# Mutating a nanobody against a Planctopirus protein

The target is the carboxypeptidase regulatory-like domain-containing protein from Planctopirus.

Target sequence: MFRSMFVAFVCSALLMNAGCGSADRGPQAQLTGKVTFSGQPVPEGVVQLSKVGGGAGASANISADGSFSVVLVDPLPPGEYLVLIVPPTIEDNSNPNSPPVQKPKEMEQIPPRYGNAKTSPLKVTLKEGANTADFALEPEKK

Starting nanobody, numbered sequentially along the chain: QVQLQESGGGLVQPGGSLRLSCAASGTTRTLFKMGWYRQAPGKERELVASILGLYDPDYAESVEGRFTISRDNVKNTLYLQMNSLKPEDTAMYYCRDEFSGSWGQGTQVTVSS

Predicted structure:
């Protein structure tokens, strides 16, 4: 006594619906927020994200009001990210007989530990869709 | 997708200098970990220098003290300053975004008398 062939028709309908929905890219995350130093906006710099375990990263410039938005050209997968806050680079043209040299802008609002992958205490966990996180930077304790 | 374009290669005499640039496009974000690689004919591609953020450069022994990696994180551009060039530095030079694995198309550096 053989089983019914009706399973094949039902499976086709389910597969067609599931197939259409599952052809998208995997889950994606987006991040906005603000960076402060001792309660005041950080007026410039870069927020950098590095996925724990590797394989993904992104960055965004900090606006004058301290806001940032990771704008996706390459979408961020969900997960845990190490966060770095770094100053902008500036040109040093003090030697006219050599090419310009790039150096970090000196900023008290961005203590160096936040810009170093070995010392930054900042992390964020991103879920699929829109995320918001603010980063409050503090001076070095003495 | 991130697209990388190298420039600044050329022909130079031994002891000379060149500055390579790598411009990123197809993204508004500042790239995080970047590297310069080179490949001479018949040899394997090798890492020349890498930089993580702004503060952590790393160099191959053969170029340390002569080459300097740097970046402009406002213009989203990576640089390689090459001084005291030697014939053995002759190669195609590539920049790489280490997280995405994207490569530039390369720029030729030729050091000969």
């Amino acid at each position: 006594m053989f089983r019914s062939m009706f399973v094949a028709f039902v499976c086709s309908a389910l597969l067609m619906n599931a197939g259409c929905g599952s052809a998208d890219r995997g889950p994606q995350a987006q991040l906005t927020g603000k960076v402060t130093f001792s309660g005041q906006p950080v007026p410039e710099g870069v927020v950098q994200l590095s996925k724990v375990g590797g394989g993904a990263g992104a960055s965004a410039n900090i606006s004058a009001d301290g806001s940032f938005s990771v704008v996706l050209v390459d979408p961020l997968p969900p997960g845990e990210y190490l966060v770095l806050i770094v100053p902008p680079t500036i040109e040093d043209n003090s030697n006219p007989n050599s090419p310009p040299v790039q150096k970090p802008k000196e900023m008290e609002q961005i203590p160096p530990r936040y810009g170093n992958a070995k010392t930054s205490p900042l992390k964020v966990t991103l879920k699929e869709g829109a995320n918001t996180a603010d980063f409050a930077l503090e001076p070095e304790k003495k | 997708q991130v697209q990388l374009q190298e420039s600044g290669g050329g022909l130079v005499q031994p002891g000379g200098s060149l500055r390579l640039s790598c411009a990123a496009s197809g993204t508004t974000r500042t790239l995080f970990k970047m590297g310069w690689y080179r490949q001479a004919p018949g040899k394997e591609r090798e890492l020349v220098a890498s930089i993580l953020g702004l503060y952590d450069p790393d160099y191959a022994e053969s170029v340390e003290g002569r080459f300097t990696i740097s970046r402009d994180n406002v213009k989203n551009t990576l640089y390689l300053q090459m001084n005291s060039l030697k014939p053995e530095d002759t190669a195609m030079y590539y920049c790489r975004d280490e997280f995405s694995g994207s490569w530039g198309q390369g720029t030729q550096v030729t050091v000969s008398s």

All structures and binding outcomes here are computed predictions, not measurements.

## Trial 1

The starting binder, our first baseline, has no reliable pose on the target. Is predicted binding enhanced by T30→V in its CDR1 loop, with L52→M and Y55→V in CDR2?

No, it is diminished. The variant also lacks a reliable pose, so contacts cannot explain why.

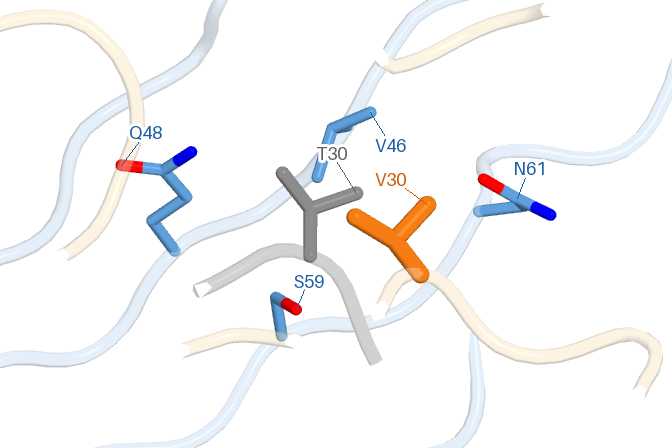
T30→V near target V46, Q48 and S59, with the old side chain gray, the new one orange and target residues blue. In every panel, a dashed line is a polar contact in that particular model; the text follows the consensus of the predictions, so the two can differ.

## Trial 2

Binder R29, in CDR1, has no established contacts. Would you expect R29→I to help engage the target?

No, it is predicted to hinder engagement. Trading charge for a hydrophobic branch leaves the pose uncertain.

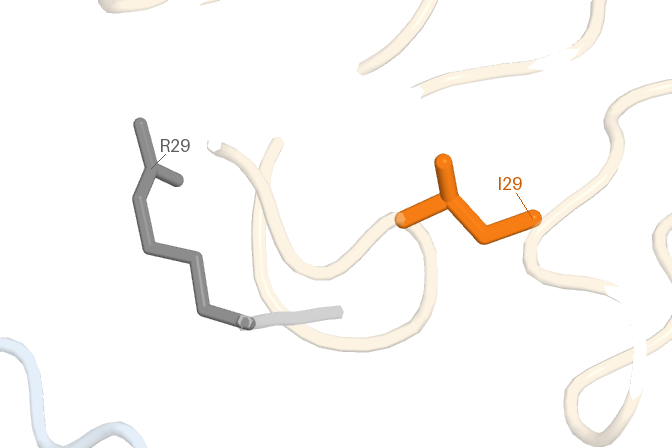
R29→I, with the old binder laid onto the new pose and no target residue close enough to draw.

## Trial 3

The baseline's contacts remain unknown. Is T30→N and F32→N in CDR1, with Y55→F in CDR2, an improvement or a regression?

A predicted regression, again without a trustworthy pose to interpret.

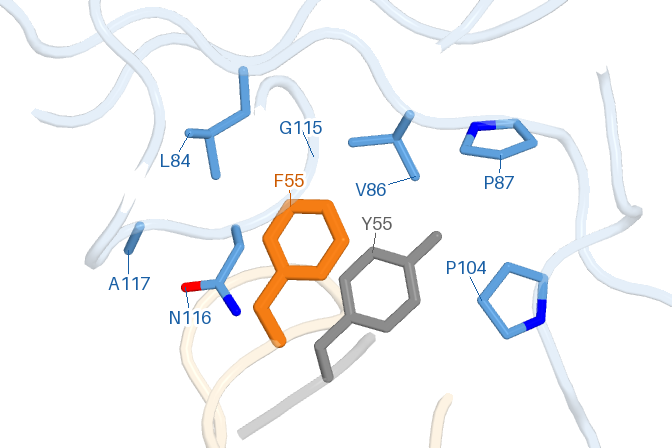
Y55→F near target V86, P104 and G115.

## Trial 4

Do T30→S and F32→L in CDR1, with P57→T in CDR2, undermine the still unplaced baseline?

No, predicted binding improves greatly, and all three mutations carry forward. A definite pose emerges, with binder L32 against target strand residues Q48 and S50, while binder S30 and T57 make no lasting contact. Leucine may fit better than a bulky ring, but this trial cannot divide the credit.

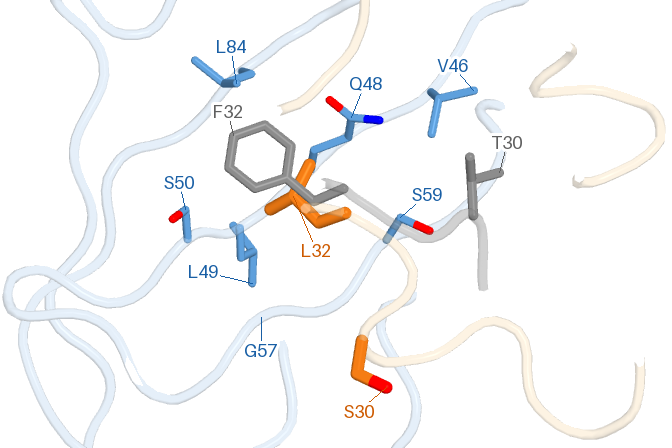
F32→L and T30→S near target Q48, S50 and S59.

## Trial 5

Binder G53, in CDR2, grazes target Q48. G53→D: keep or toss?

Toss; predicted binding worsens. The aspartate meets target L84 and hydrogen-bonds to the backbone of target A117, and other binder residues gain contacts too. Burying a charge or losing glycine's flexibility may outweigh these gains.

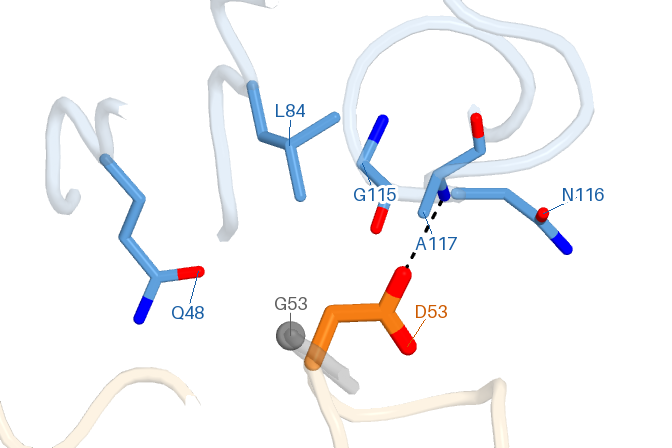
G53→D near target Q48, L84 and A117.

## Trial 6

Binder L32 touches target Q48 and S50. In CDR2, L54 rests on target V86, P87, T89 and P104, and binder Y55 on target P104 and G115. Is binding enhanced by combining L32→P, L54→S and Y55→Q?

No, predicted binding is greatly diminished, and the pose becomes uncertain. Polar replacements may weaken hydrophobic packing, and proline may distort CDR1.

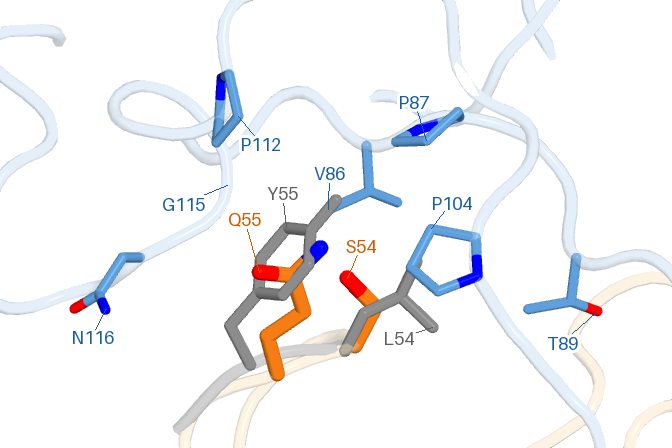
L54→S and Y55→Q, laid onto the earlier design's pose, near target V86, P104 and G115.

## Trial 7

Binder R29 only brushes target A58, L72, V73 and D74. Would you expect R29→Q to help?

Yes, it is predicted to help greatly, and it joins the baseline. Q29 forms a backbone-to-backbone hydrogen bond with target S59, while its side chain bonds to the backbone of target S69, V71 and L72. Binder framework residue N73 also gains a hydrogen bond to target T89. A shorter, neutral side chain probably settles along these strands more easily than arginine.

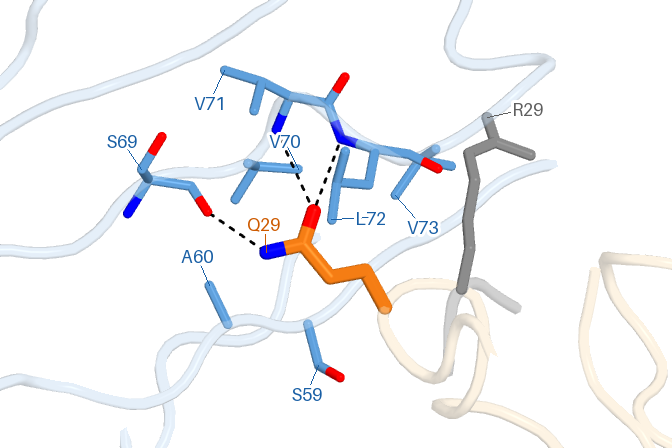
R29→Q near target S59, S69, V71 and L72.

## Trial 8

In CDR1, T27 touches target L72, near the hydrogen bonds of binder Q29. In CDR2, D56 skims target A117 and K118. Is the combination T27→R, Q29→N and D56→I an improvement or a regression?

A large predicted regression. No dependable pose survives, and no single mutation can be blamed.

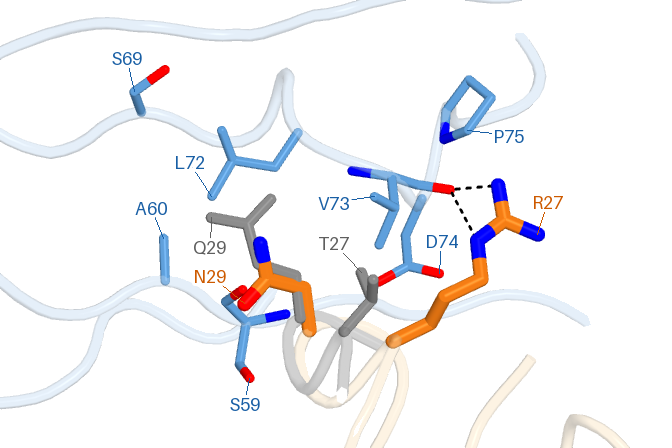
Q29→N and T27→R near target S59, L72 and D74.

## Trial 9

Binder Y55 lies against target P104 and G115. Does Y55→N undermine what the baseline does well?

Yes, predicted binding falls sharply. Asparagine makes no steady contact, and binder Q29 loses its backbone pairing with target S59. An aromatic ring likely covers the proline and glycine surface as a small amide cannot.

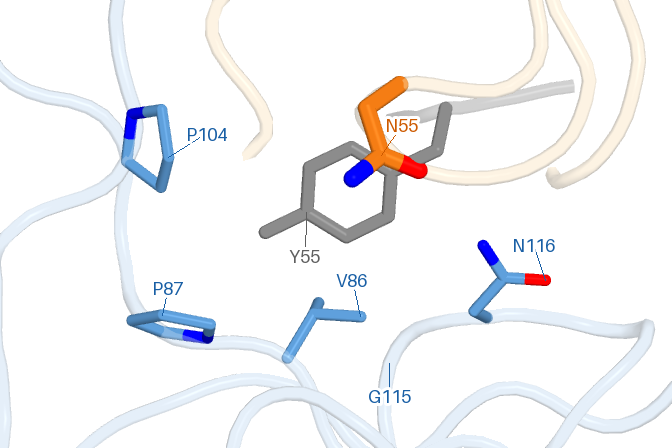
Y55→N near target P104, G115 and N116.

## Trial 10

Binder L54 sits on target strand residues V86 and T89. L54→V: keep or toss?

Toss; predicted binding worsens greatly. Valine keeps both partners and adds target P104, but binder D72 loses its hydrogen bond to target T89, and F99 in CDR3 leaves target G55. The shorter side chain may shift how the whole binder sits.

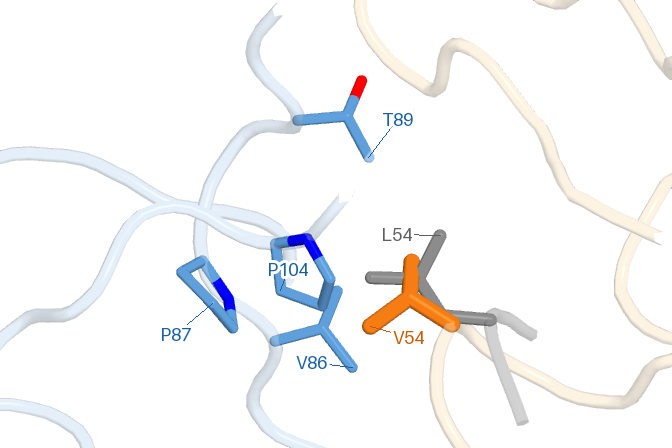
L54→V near target V86, T89 and P104.

## Trial 11

The baseline retains L54 against target V86 and T89. Is binding enhanced by L54→F?

No, predicted binding is greatly diminished. The ring touches target V86, K103 and P104 but not T89, and binder Q29 and D72 lose hydrogen bonds. Hydrophobicity alone seems insufficient here, with leucine's shape better preserving the wider interface.

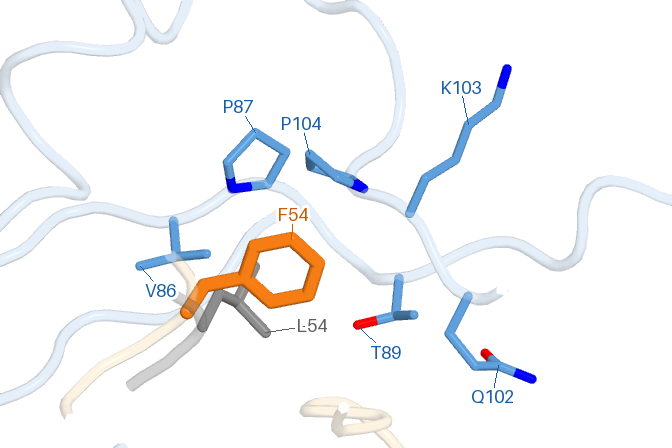
L54→F near target V86, K103 and P104.

## Trial 12

Binder L32 contacts target Q48 and S50. Would you expect L32→M to help?

No, it is predicted to hinder engagement severely. Methionine keeps those partners, but binder Q29 loses hydrogen bonds to target S59 and S69. The longer side chain may nudge CDR1 out of alignment.

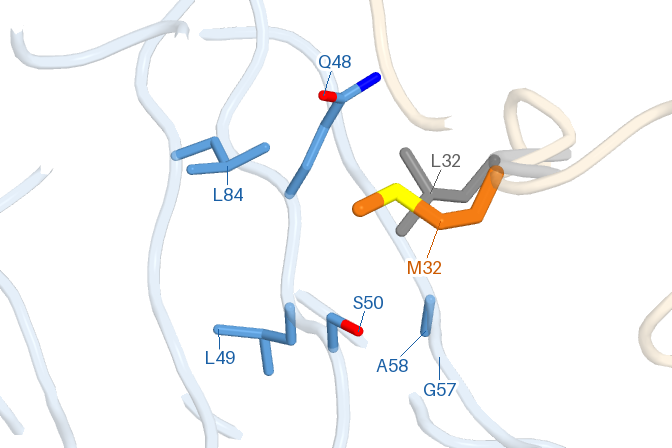
L32→M near target Q48, S50 and G57.

## Trial 13

With binder L32 still against target Q48 and S50, is L32→V an improvement or a regression?

A predicted improvement, and it carries forward. Valine nestles against target Q48, A58 and S59. The backbone of binder Q29 gains a hydrogen bond to target S59, and binder L52 and D56 reach target L84 and N116, respectively. A compact side chain probably lets both loops sit closer.

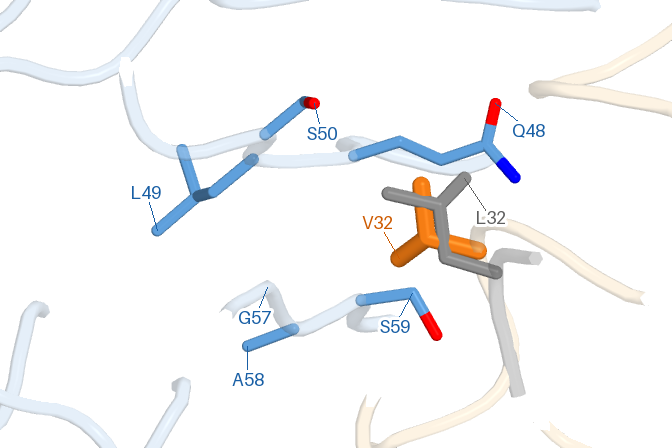
L32→V near target Q48, A58 and S59.

## Trial 14

Binder Q29 now hydrogen-bonds to target S59 and S69 and leans on target S59 and L72. Does Q29→E undermine the baseline?

No, predicted binding keeps pace, and Q29 stays. Glutamate drops the side-chain hydrogen bonds but keeps its backbone bonds to target S59 and contact with target L72. The backbone bonds may therefore matter more.

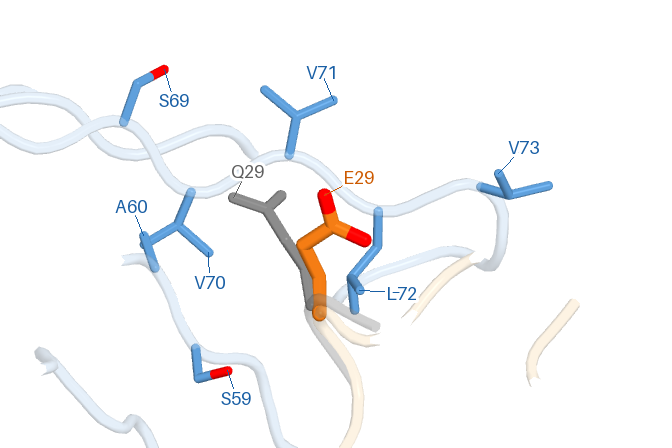
Q29→E near target S59, S69 and L72.

## Trial 15

Binder Q29 still engages target S59, S69 and L72. Q29→N: keep or toss?

Either; predicted binding is essentially unaffected, so the baseline stands. Asparagine preserves the backbone bonds to target S59 and reaches the backbone of target V71. This tolerance suggests that Q29→N alone did not cause the loss in trial 8, although that baseline differed.

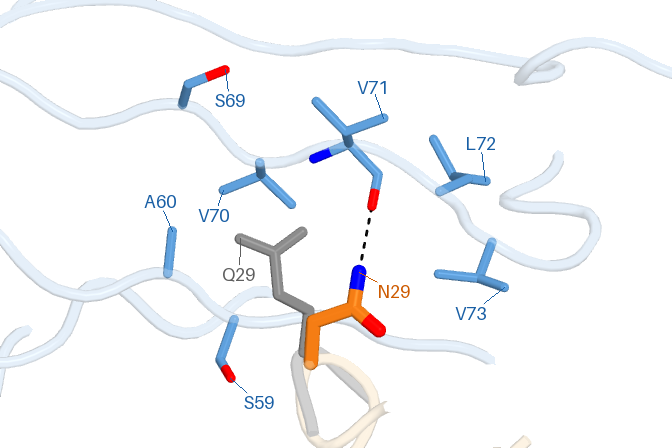
Q29→N near target S59, V71 and L72.

## Trial 16

Binder V32 touches target Q48, A58 and S59. Is binding enhanced by V32→F, which restores the starting residue?

No, predicted binding is greatly diminished. The ring lies on target Q48, L49 and S50, while binder Q29 loses a hydrogen bond and binder L52 and L54 lose packing. As with methionine, bulk here seems to disturb contacts elsewhere.

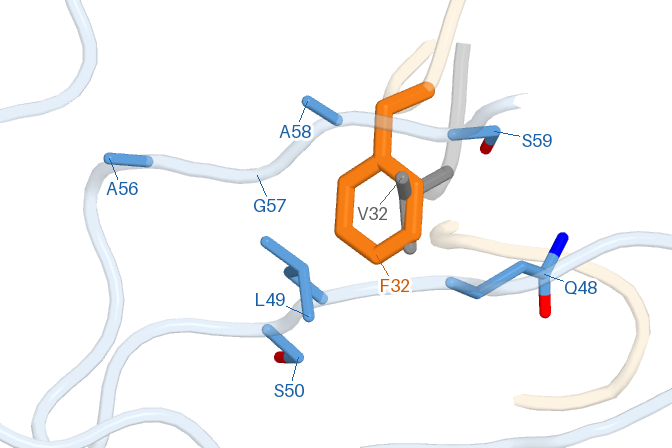
V32→F near target Q48, L49 and S50.

## Trial 17

Binder L54 now rests on target V86, T89 and P104. Would you expect L54→G to help?

No, it is predicted to hinder engagement. Glycine pairs its backbone with that of target G115, but leucine's packing disappears and CDR1 loses contacts with target S59 and L72. The new bond probably compensates only in part.

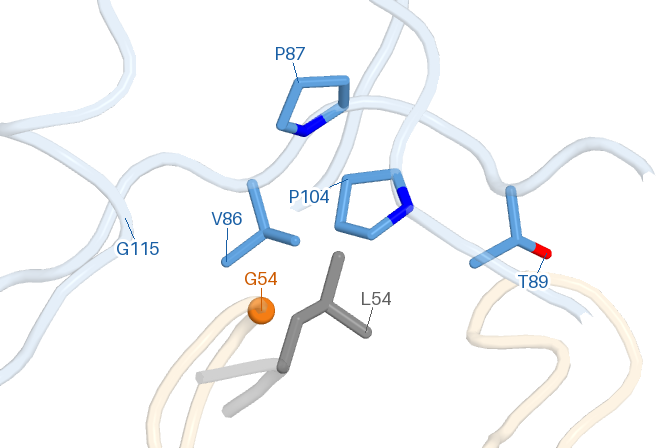
L54→G near target V86, P104 and G115.

## What this target wants from a binder

The best design carries R29→Q, T30→S, F32→V and P57→T. It has a well-defined modelled interface and is predicted to bind far better than the start.

Final sequence: QVQLQESGGGLVQPGGSLRLSCAASGTTQSLVKMGWYRQAPGKERELVASILGLYDTDYAESVEGRFTISRDNVKNTLYLQMNSLKPEDTAMYYCRDEFSGSWGQGTQVTVSS

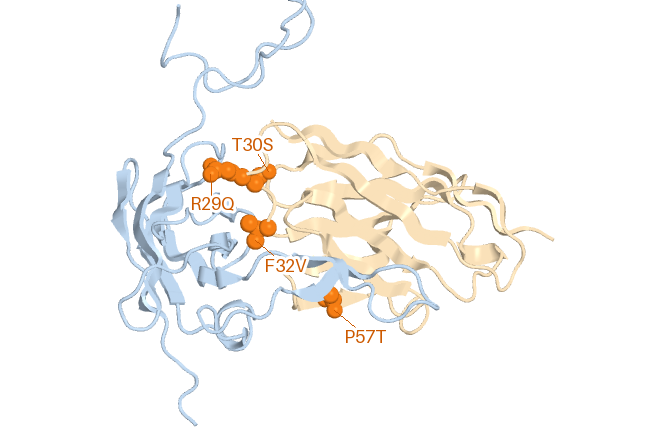
The final complex, with the target pale blue, the binder pale orange and side chains that differ from the start as orange spheres.

In CDR1, the predictions favor compact valine at position 32, facing target Q48, A58 and S59. At binder position 29, glutamine, glutamate and asparagine do about equally well, each allowing backbone pairing with target S59.

In CDR2, they favor leucine at 54, against target V86, T89 and P104, and tyrosine at 55, over target P104 and G115. Binder L52 and D56 extend this patch to target L84, N116 and A117. Framework residues D72 and N73 bond to target T89, and F99 in CDR3 covers target S50 and G55 to G57, though these framework and CDR3 positions remain untested.

The predictions disfavor arginine at binder position 29, methionine or phenylalanine at 32, aspartate at 53, a smaller or larger residue at 54, and asparagine at 55. They favor side chains that fit locally while preserving the rest of the interface, since an added contact can come with losses elsewhere.